A proline in a surface loop sits at the heart of this site on a bacterial HIT domain-containing protein, with several side chains of a 71-residue minibinder gathered around its ring. All structures and binding effects described here are computed, and only experiments could confirm them.

Target sequence: MSDCVFCKIRDGQIPALKVYEDARTLCFMDINPLNSGHCLVVTKNHAATLFESDDEDLKAAIVTAKRVANALRSAVKPDGLNMLQANGAAAFQSVPHFHLHLIPRWTNDGKGFDWKTVAGDRGQIMKVSEKLGRVLAGGTA

Starting binder: SEREEMKELLLREFDRLADELGIEKNDNFYKVMEIFAEAIVQKYGLNEEKALKMLASAIEFYKDNPDYPFH

The predicted pose of the binder on its target:
Amino acid sequence: MSDCVFCKIRDGQIPALKVYEDARTLCFMDINPLNSGHCLVVTKNHAATLFESDDEDLKAAIVTAKRVANALRSAVKPDGLNMLQANGAAAFQSVPHFHLHLIPRWTNDGKGFDWKTVAGDRGQIMKVSEKLGRVLAGGTA
Amino acid sequence: SEREEMKELLLREFDRLADELGIEKNDNFYKVMEIFAEAIVQKYGLNEEKALKMLASAIEFYKDNPDYPFH
């Protein structure tokens, strides 16, 4: 809210290099970019994570992300693009205000994620799949 | 250009205020002030009064958050 850096940017209290704005969203440049063109699509309504976010704000954010991503393809001509969103400290969320990272990527840009995978346990995968299915069916997904 | 001249004025003012406020002028300070100045010119153009008001808000924020930007 008033202590949130993204709310302060939205309200014009902190300067940012804004590239797009509409009724529900704002996009500005990340000043510590992973790669050239790294920017942030931010919902104007404050919600810390995906879980607290209003559905209409989420819909607007993904549409703005597509619009800005298309502009990034033209402006910097990347080989690929990551769209990333983090929820909570375990996922490395540093600003508790919902935002989508748009990160242009180039072949061999050295910005890989060092995520280690493991061979899946078939029984456990099937158990989780069944449990998720029951929750989503019972919760009126 | 007039916009580049405005940016330079803002950068000099950031530097002056950092001395007055006791802000450490390390590499991060200059990187952030460069971006703040560019953003202020983007928003207010040549409107010096509004630019300087935003500058004051920006350096006050930085004084309280010298590790900005976050991550």

The binder's second helix lies across the target's Ile14, Pro15 and Leu17, and its third helix meets the stretch from Gly12 to Pro15. Its tail loop reaches the target's Val5, Ile31 and Asn32. Each trial makes one or more swaps in the incumbent, the best binder so far, and is judged against it.

Trial 1 changes glutamine 42 to arginine in the second helix and histidine 71 to glutamine in the tail. Gln42 hydrogen-bonds to the backbone of the target's Lys18, while His71 only grazes the target. The pair is expected to enhance affinity and is kept. Arg42 trades the hydrogen bond for packing against the target's Leu17, and Gln71 stays peripheral. Arginine's long stem may suit the leucine, though neither swap is tested alone.

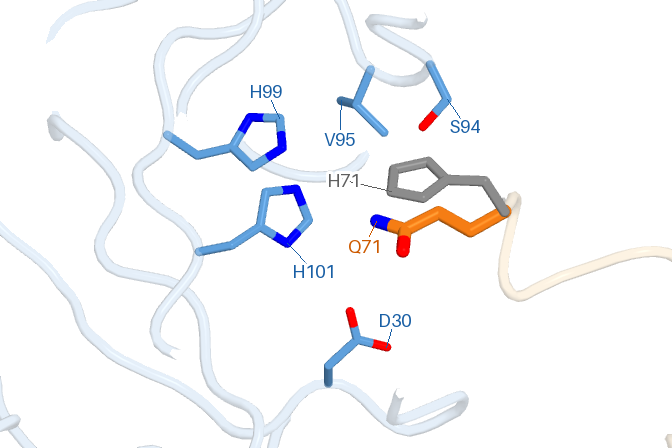
Histidine 71 to glutamine near the target's Ser94, Val95 and His101, with the old side chain gray, the new one orange and target residues blue. Dashes in these pictures mark polar contacts in a single prediction; the text follows the consensus of the predictions, so the two can differ.

Trial 2 changes phenylalanine 36 to tryptophan, where the second helix rests on the target's Ile14 and Pro15. The design ranks higher and becomes the incumbent. Trp36 keeps both contacts and adds a hydrogen bond to the Pro15 backbone. This lone swap probably helps because indole offers both a broad nonpolar face and an NH donor, which phenylalanine lacks.

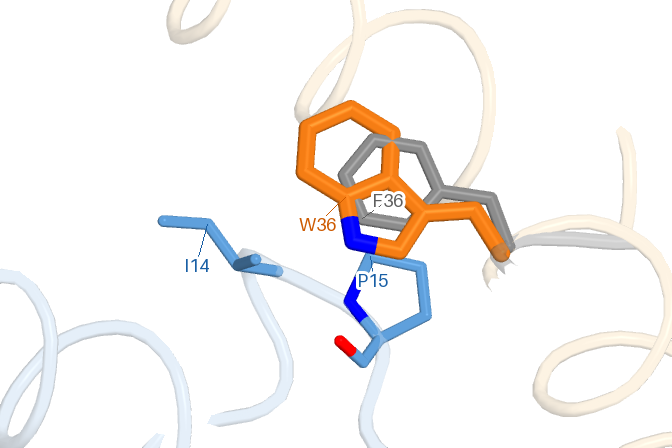
Phenylalanine 36 to tryptophan beside the target's Ile14 and Pro15.

Trial 3 changes isoleucine 35 to tyrosine, alanine 58 to glutamate and proline 69 to leucine. On the target, Ile35 touches Leu17 and Ile31, Ala58 touches Pro15, and Pro69 touches Ile31 and Asn32. The variant ranks far lower. No reliable binding arrangement emerges, so contacts cannot explain the result, although crowding by larger side chains is plausible.

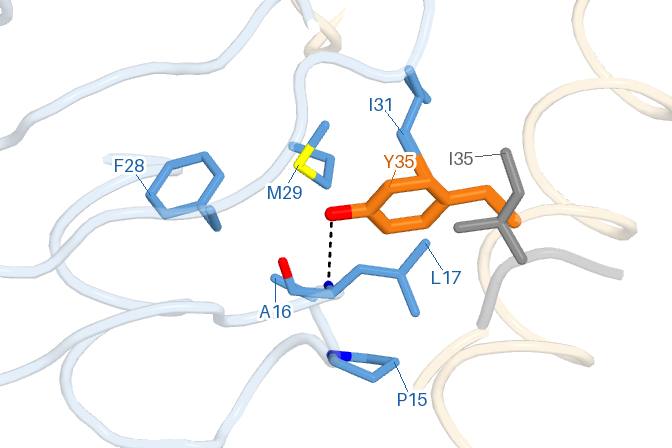
Isoleucine 35 to tyrosine near the target's Leu17, Phe28 and Ile31.

Trial 4 changes alanine 58 to methionine, where the third helix meets the target's Pro15, and proline 69 to tryptophan, by the target's Ile31 and Asn32. This is expected to reduce affinity sharply. The binder's placement is again uncertain, and a lack of room at either position remains only a guess.

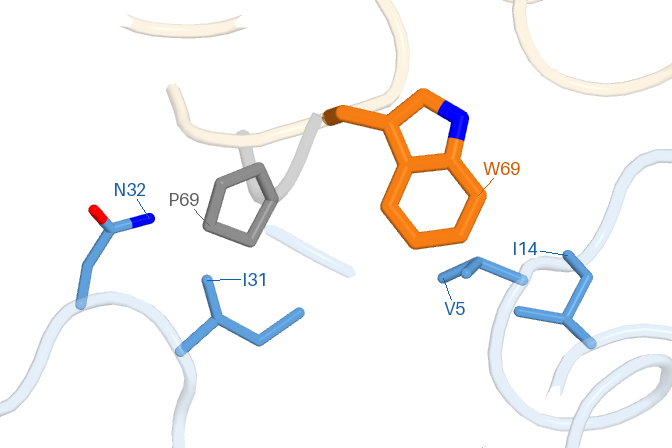
Proline 69 to tryptophan near the target's Val5, Ile31 and Asn32.

Trial 5 changes lysine 31 to isoleucine, tryptophan 36 to tyrosine and serine 57 to leucine. The old residues hydrogen-bond to the target's Asn32, Pro15 backbone and Gln13 backbone, respectively. The result ranks far below the incumbent. The binder shifts, all three bonds disappear, and Tyr36 holds Pro15 but not Ile14. Losing several polar anchors together is the likely cost.

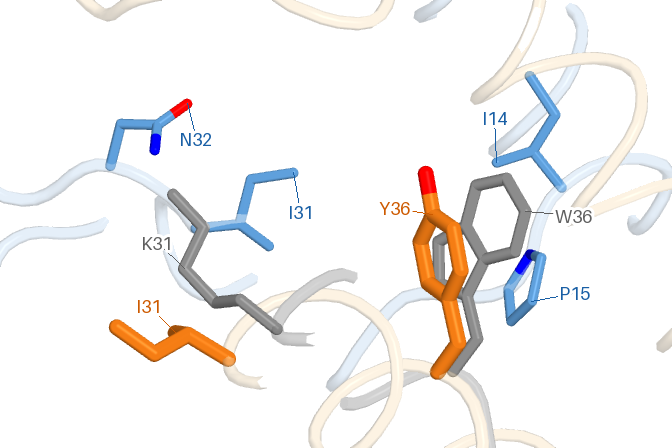
Tryptophan 36 to tyrosine and lysine 31 to isoleucine, with the target's Ile14, Pro15, Ile31 and Asn32.

Trial 6 changes valine 32 to glutamate and lysine 43 to histidine, both in the second helix. Val32 brushes the target's Ile31, and Lys43 lies near the similarly charged target Lys18. A large reduction in affinity is predicted. The new residues make little contact, while the binder's Lys31 and Trp36 lose their hydrogen bonds and Arg42 leaves the target's Leu17. A carboxylate beside nonpolar Ile31 may unsettle the helix, outweighing any relief from repulsion.

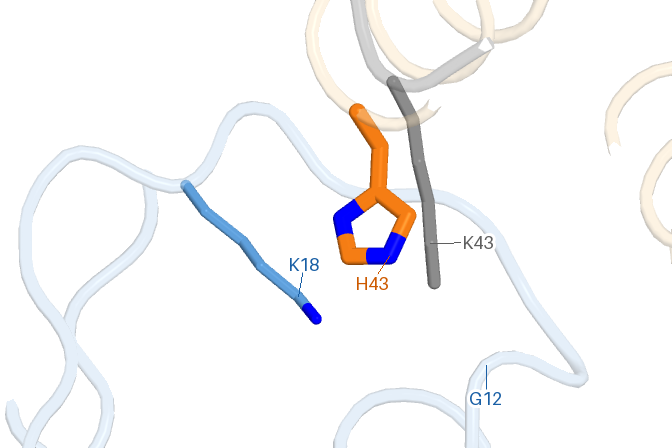
Lysine 43 to histidine near the target's Gly12 and Lys18.

Trial 7 changes methionine 54 to glutamine and phenylalanine 61 to tryptophan in the third helix, plus phenylalanine 70 to proline in the tail. On the target, Met54 touches Gly12 and Pro15, Phe61 covers Val5, Lys8 and Ile14, and Phe70 meets Val5. The design ranks higher, and all three swaps carry forward.

Gln54 hydrogen-bonds to the Gly12 backbone while still touching Pro15, and Trp61 covers the same patch as before. Pro70 rests on the target's Val95, and the tail gains backbone hydrogen bonds to the target's Asn32 and Ser94, although the binder's Ser57 releases the target's Gln13. Proline may stiffen the tail in a useful shape, but the credit cannot be divided.

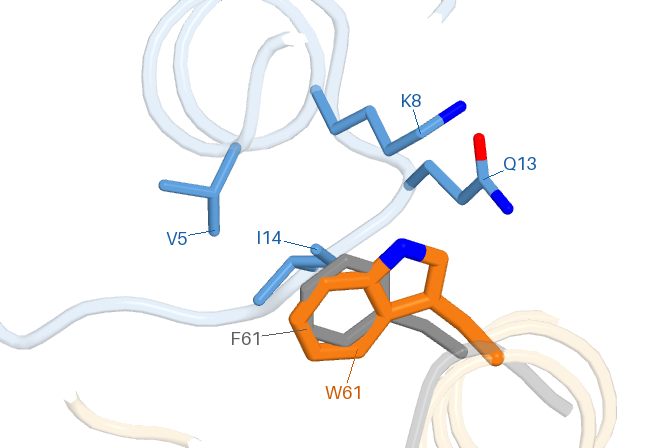
Phenylalanine 61 to tryptophan among the target's Val5, Lys8, Gln13 and Ile14.

Trial 8 changes alanine 58 to phenylalanine, against the target's Pro15, and proline 69 to histidine. In this incumbent, Pro69 both packs against the target's Ile31 and Asn32 and makes a backbone hydrogen bond to the latter. The variant ranks much lower, with no dependable model of the complex. Position 58 may need to stay small, but every swap there comes paired with one at 69.

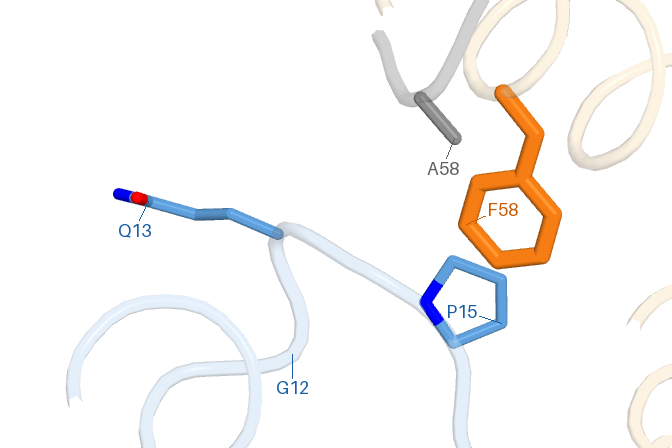
Alanine 58 to phenylalanine near the target's Gly12, Gln13 and Pro15.

Trial 9 changes isoleucine 35 to alanine, glutamate 38 to glutamine and glutamine 71 to glutamate. Ile35 and Glu38 both lean on the target's Leu17, and Gln71 bonds through its backbone to the target's Ser94. The swaps are expected to reduce affinity. Glu71 preserves that bond, but Ala35 loses Leu17, Gln38 only skims it, and the binder's Arg42 moves to the target's Lys18 backbone. Uncovering the leucine probably accounts for the drop.

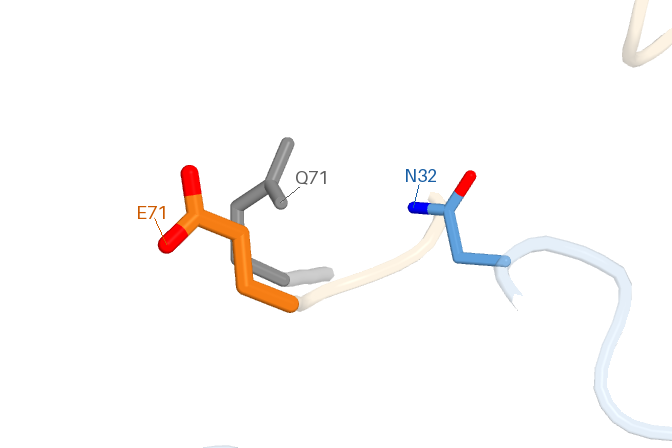
Glutamine 71 to glutamate, shown with the target's Asn32.

Trial 10 changes lysine 31 to alanine, alanine 39 to methionine and glutamine 71 to serine. Their target partners are Asn32 for Lys31, Pro15 and Ala16 for Ala39, and Ser94 for Gln71. The design falls far down the ranking. The hydrogen bonds at 31 and 71 vanish. Met39 reaches the target's Leu17, but the binder's Ile35 and Glu38 lose it, and Trp36 loses its hydrogen bond. Methionine may be wedging the helix away.

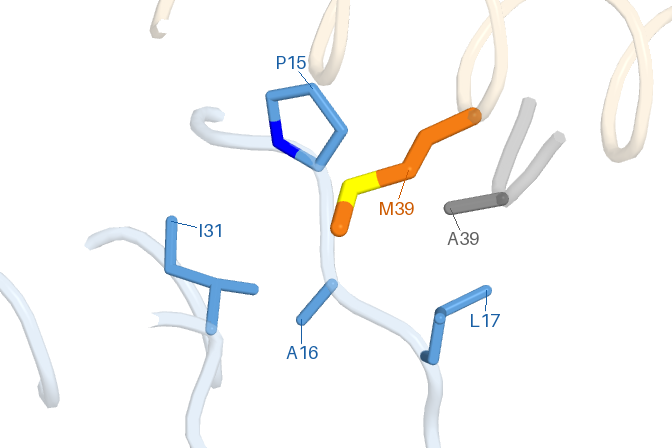
Alanine 39 to methionine beside the target's Pro15, Ala16 and Leu17.

Trial 11 changes lysine 31 to isoleucine and proline 69 to tyrosine, replacing two hydrogen-bond partners of the target's Asn32. Predicted affinity drops steeply. Tyr69 still packs against the target's Ile31 and Asn32, but both bonds are gone, and the tail lets go of the target's Ser94 and Val95. Packing alone seems a poor substitute for polar contacts around this asparagine.

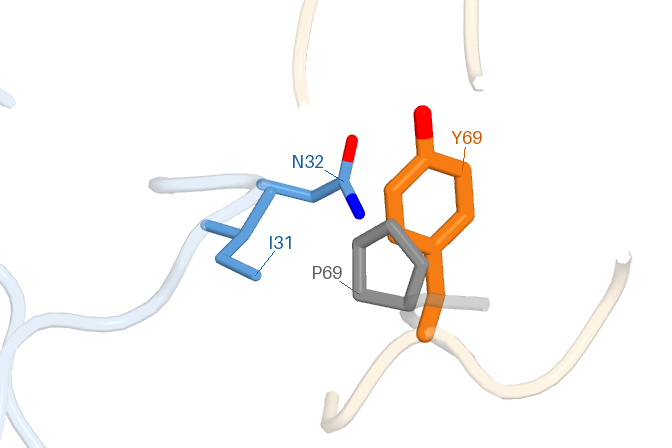
Proline 69 to tyrosine beside the target's Ile31 and Asn32.

Trial 12 changes tryptophan 36 to phenylalanine, tyrosine 68 to tryptophan and proline 69 to serine. On the target, Trp36 holds Ile14 and Pro15, Tyr68 spans Val5 and Ile31, and Pro69 meets Ile31 and Asn32. This combination ranks far lower. Trp68 adds the target's Ile9, and both new tail residues bond to Asn32. However, Phe36 cannot bond to Pro15, Ser69 misses Ile31, and Pro70 leaves the target's Val95. The new contacts apparently fail to repay these losses.

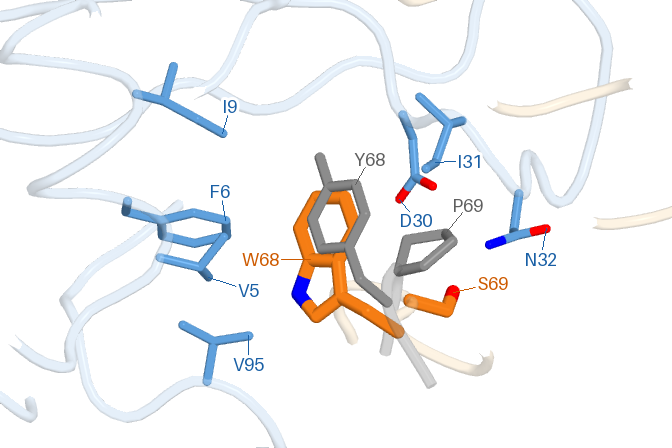
Tyrosine 68 to tryptophan and proline 69 to serine, with the target's Val5, Ile9, Ile31 and Asn32.

Trial 13 changes tryptophan 36 to tyrosine and tryptophan 61 to phenylalanine. Both indoles touch the target's Ile14, with Trp36 also on Pro15 and Trp61 on Val5 and Lys8. The pair is expected to reduce affinity greatly. Phe61 keeps the same partners, whereas Tyr36 loses Ile14 and the Pro15 hydrogen bond, as in trial 5. The tail also sheds contacts. The repetition suggests that tyrosine's hydroxyl cannot stand in for the indole NH, though position 61 may contribute.

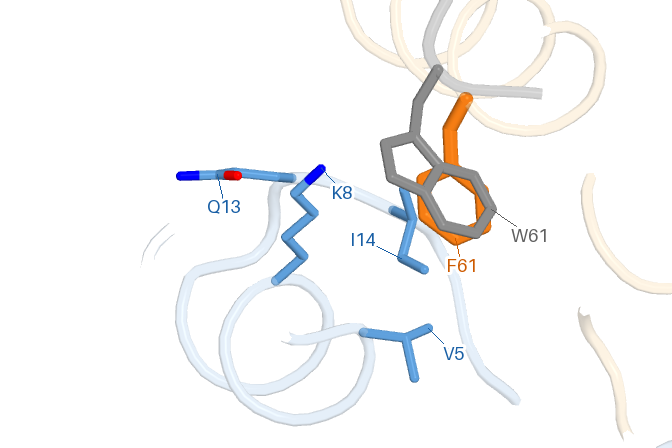
Tryptophan 61 to phenylalanine among the target's Val5, Lys8 and Ile14.

Trial 14 changes isoleucine 35 to leucine and isoleucine 40 to methionine in the second helix. Ile35 bridges the target's Leu17 and Ile31, and Ile40 touches its Pro15. The variant ranks lower. Met40 retains Pro15, but Leu35 reaches only Ile31, suggesting that side-chain branching matters here as well as hydrophobicity.

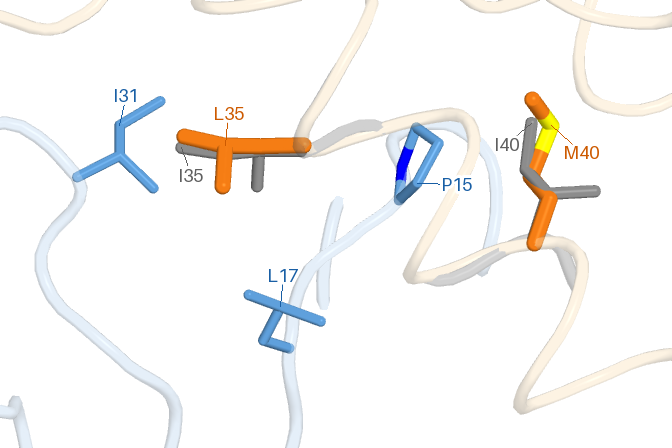
Isoleucine 35 to leucine and isoleucine 40 to methionine, with the target's Pro15, Leu17 and Ile31.

Trial 15 combines isoleucine 35 to leucine with proline 69 to aspartate, replacing two residues that touch the target's Ile31. It ranks far beneath the incumbent. Leu35 again misses the target's Leu17. Asp69 bonds to the target's Asn32 but gives up Ile31 and sits near the target's Asp30, where repulsion between carboxylates probably adds to the penalty.

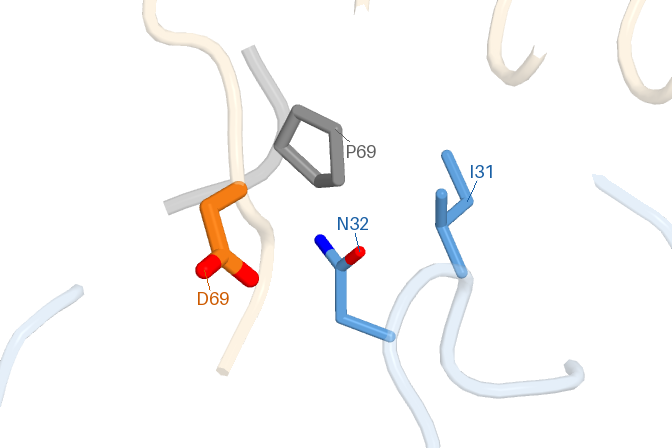
Proline 69 to aspartate beside the target's Ile31 and Asn32.

Trial 16 changes leucine 46 to lysine, tryptophan 61 to leucine and proline 69 to phenylalanine. Leu46 lies in a loop without lasting target contact, Trp61 covers the target's Val5, Lys8 and Ile14, and Pro69 holds its Ile31 and Asn32. Expected affinity is much reduced. Lys46 stays unengaged, Leu61 exchanges Val5 for the target's Gln13, and Phe69 moves to Ile14. The tail also loses the target's Ile31, Ser94 and Val95, so its displacement is a likely cause.

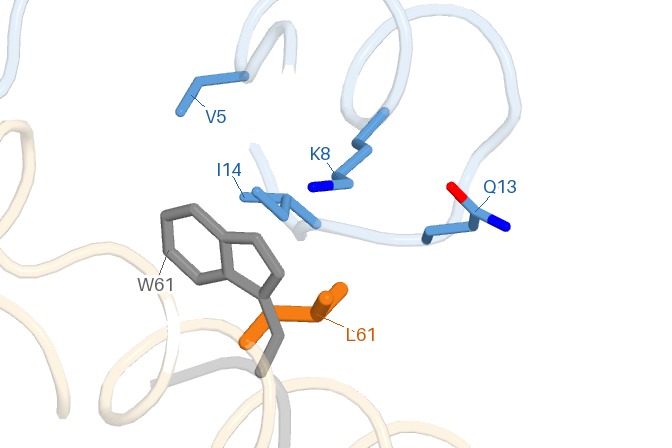
Tryptophan 61 to leucine among the target's Val5, Lys8, Gln13 and Ile14.

The best design overall is the incumbent from trial 7, which ranks far above the start and has a confidently predicted interface. It carries Trp36, Arg42, Gln54, Trp61, Pro70 and Gln71.

Final binder: SEREEMKELLLREFDRLADELGIEKNDNFYKVMEIWAEAIVRKYGLNEEKALKQLASAIEWYKDNPDYPPQ

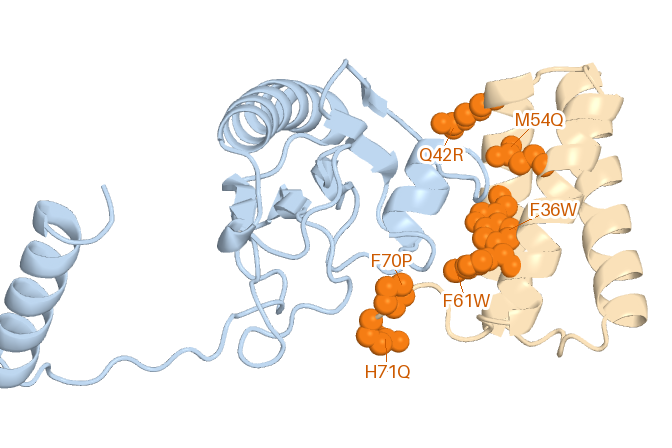
The final complex, with the target pale blue, the binder pale orange and side chains that differ from the start as orange spheres.

The predictions favor a binder that surrounds the target's Pro15 with close packing while hydrogen-bonding to the backbone of its loop. Tryptophan at binder position 36 does both and is the only swap supported in isolation. The best design adds glutamine at 54 for the target's Gly12 backbone, isoleucine at 35 to bridge its Leu17 and Ile31, long side chains at 38 and 42 over Leu17, and a large aromatic at 61. The binder's Lys31 and its Tyr68, Pro69 and Pro70 tail hold the region around the target's Asn32.

On the evidence of combined swaps, the predictions disfavor bulk at binder positions 39 and 58, acidic residues at 32 and 69, nonpolar residues at 31, smaller rings at 36, and every tested replacement of Ile35 or Pro69.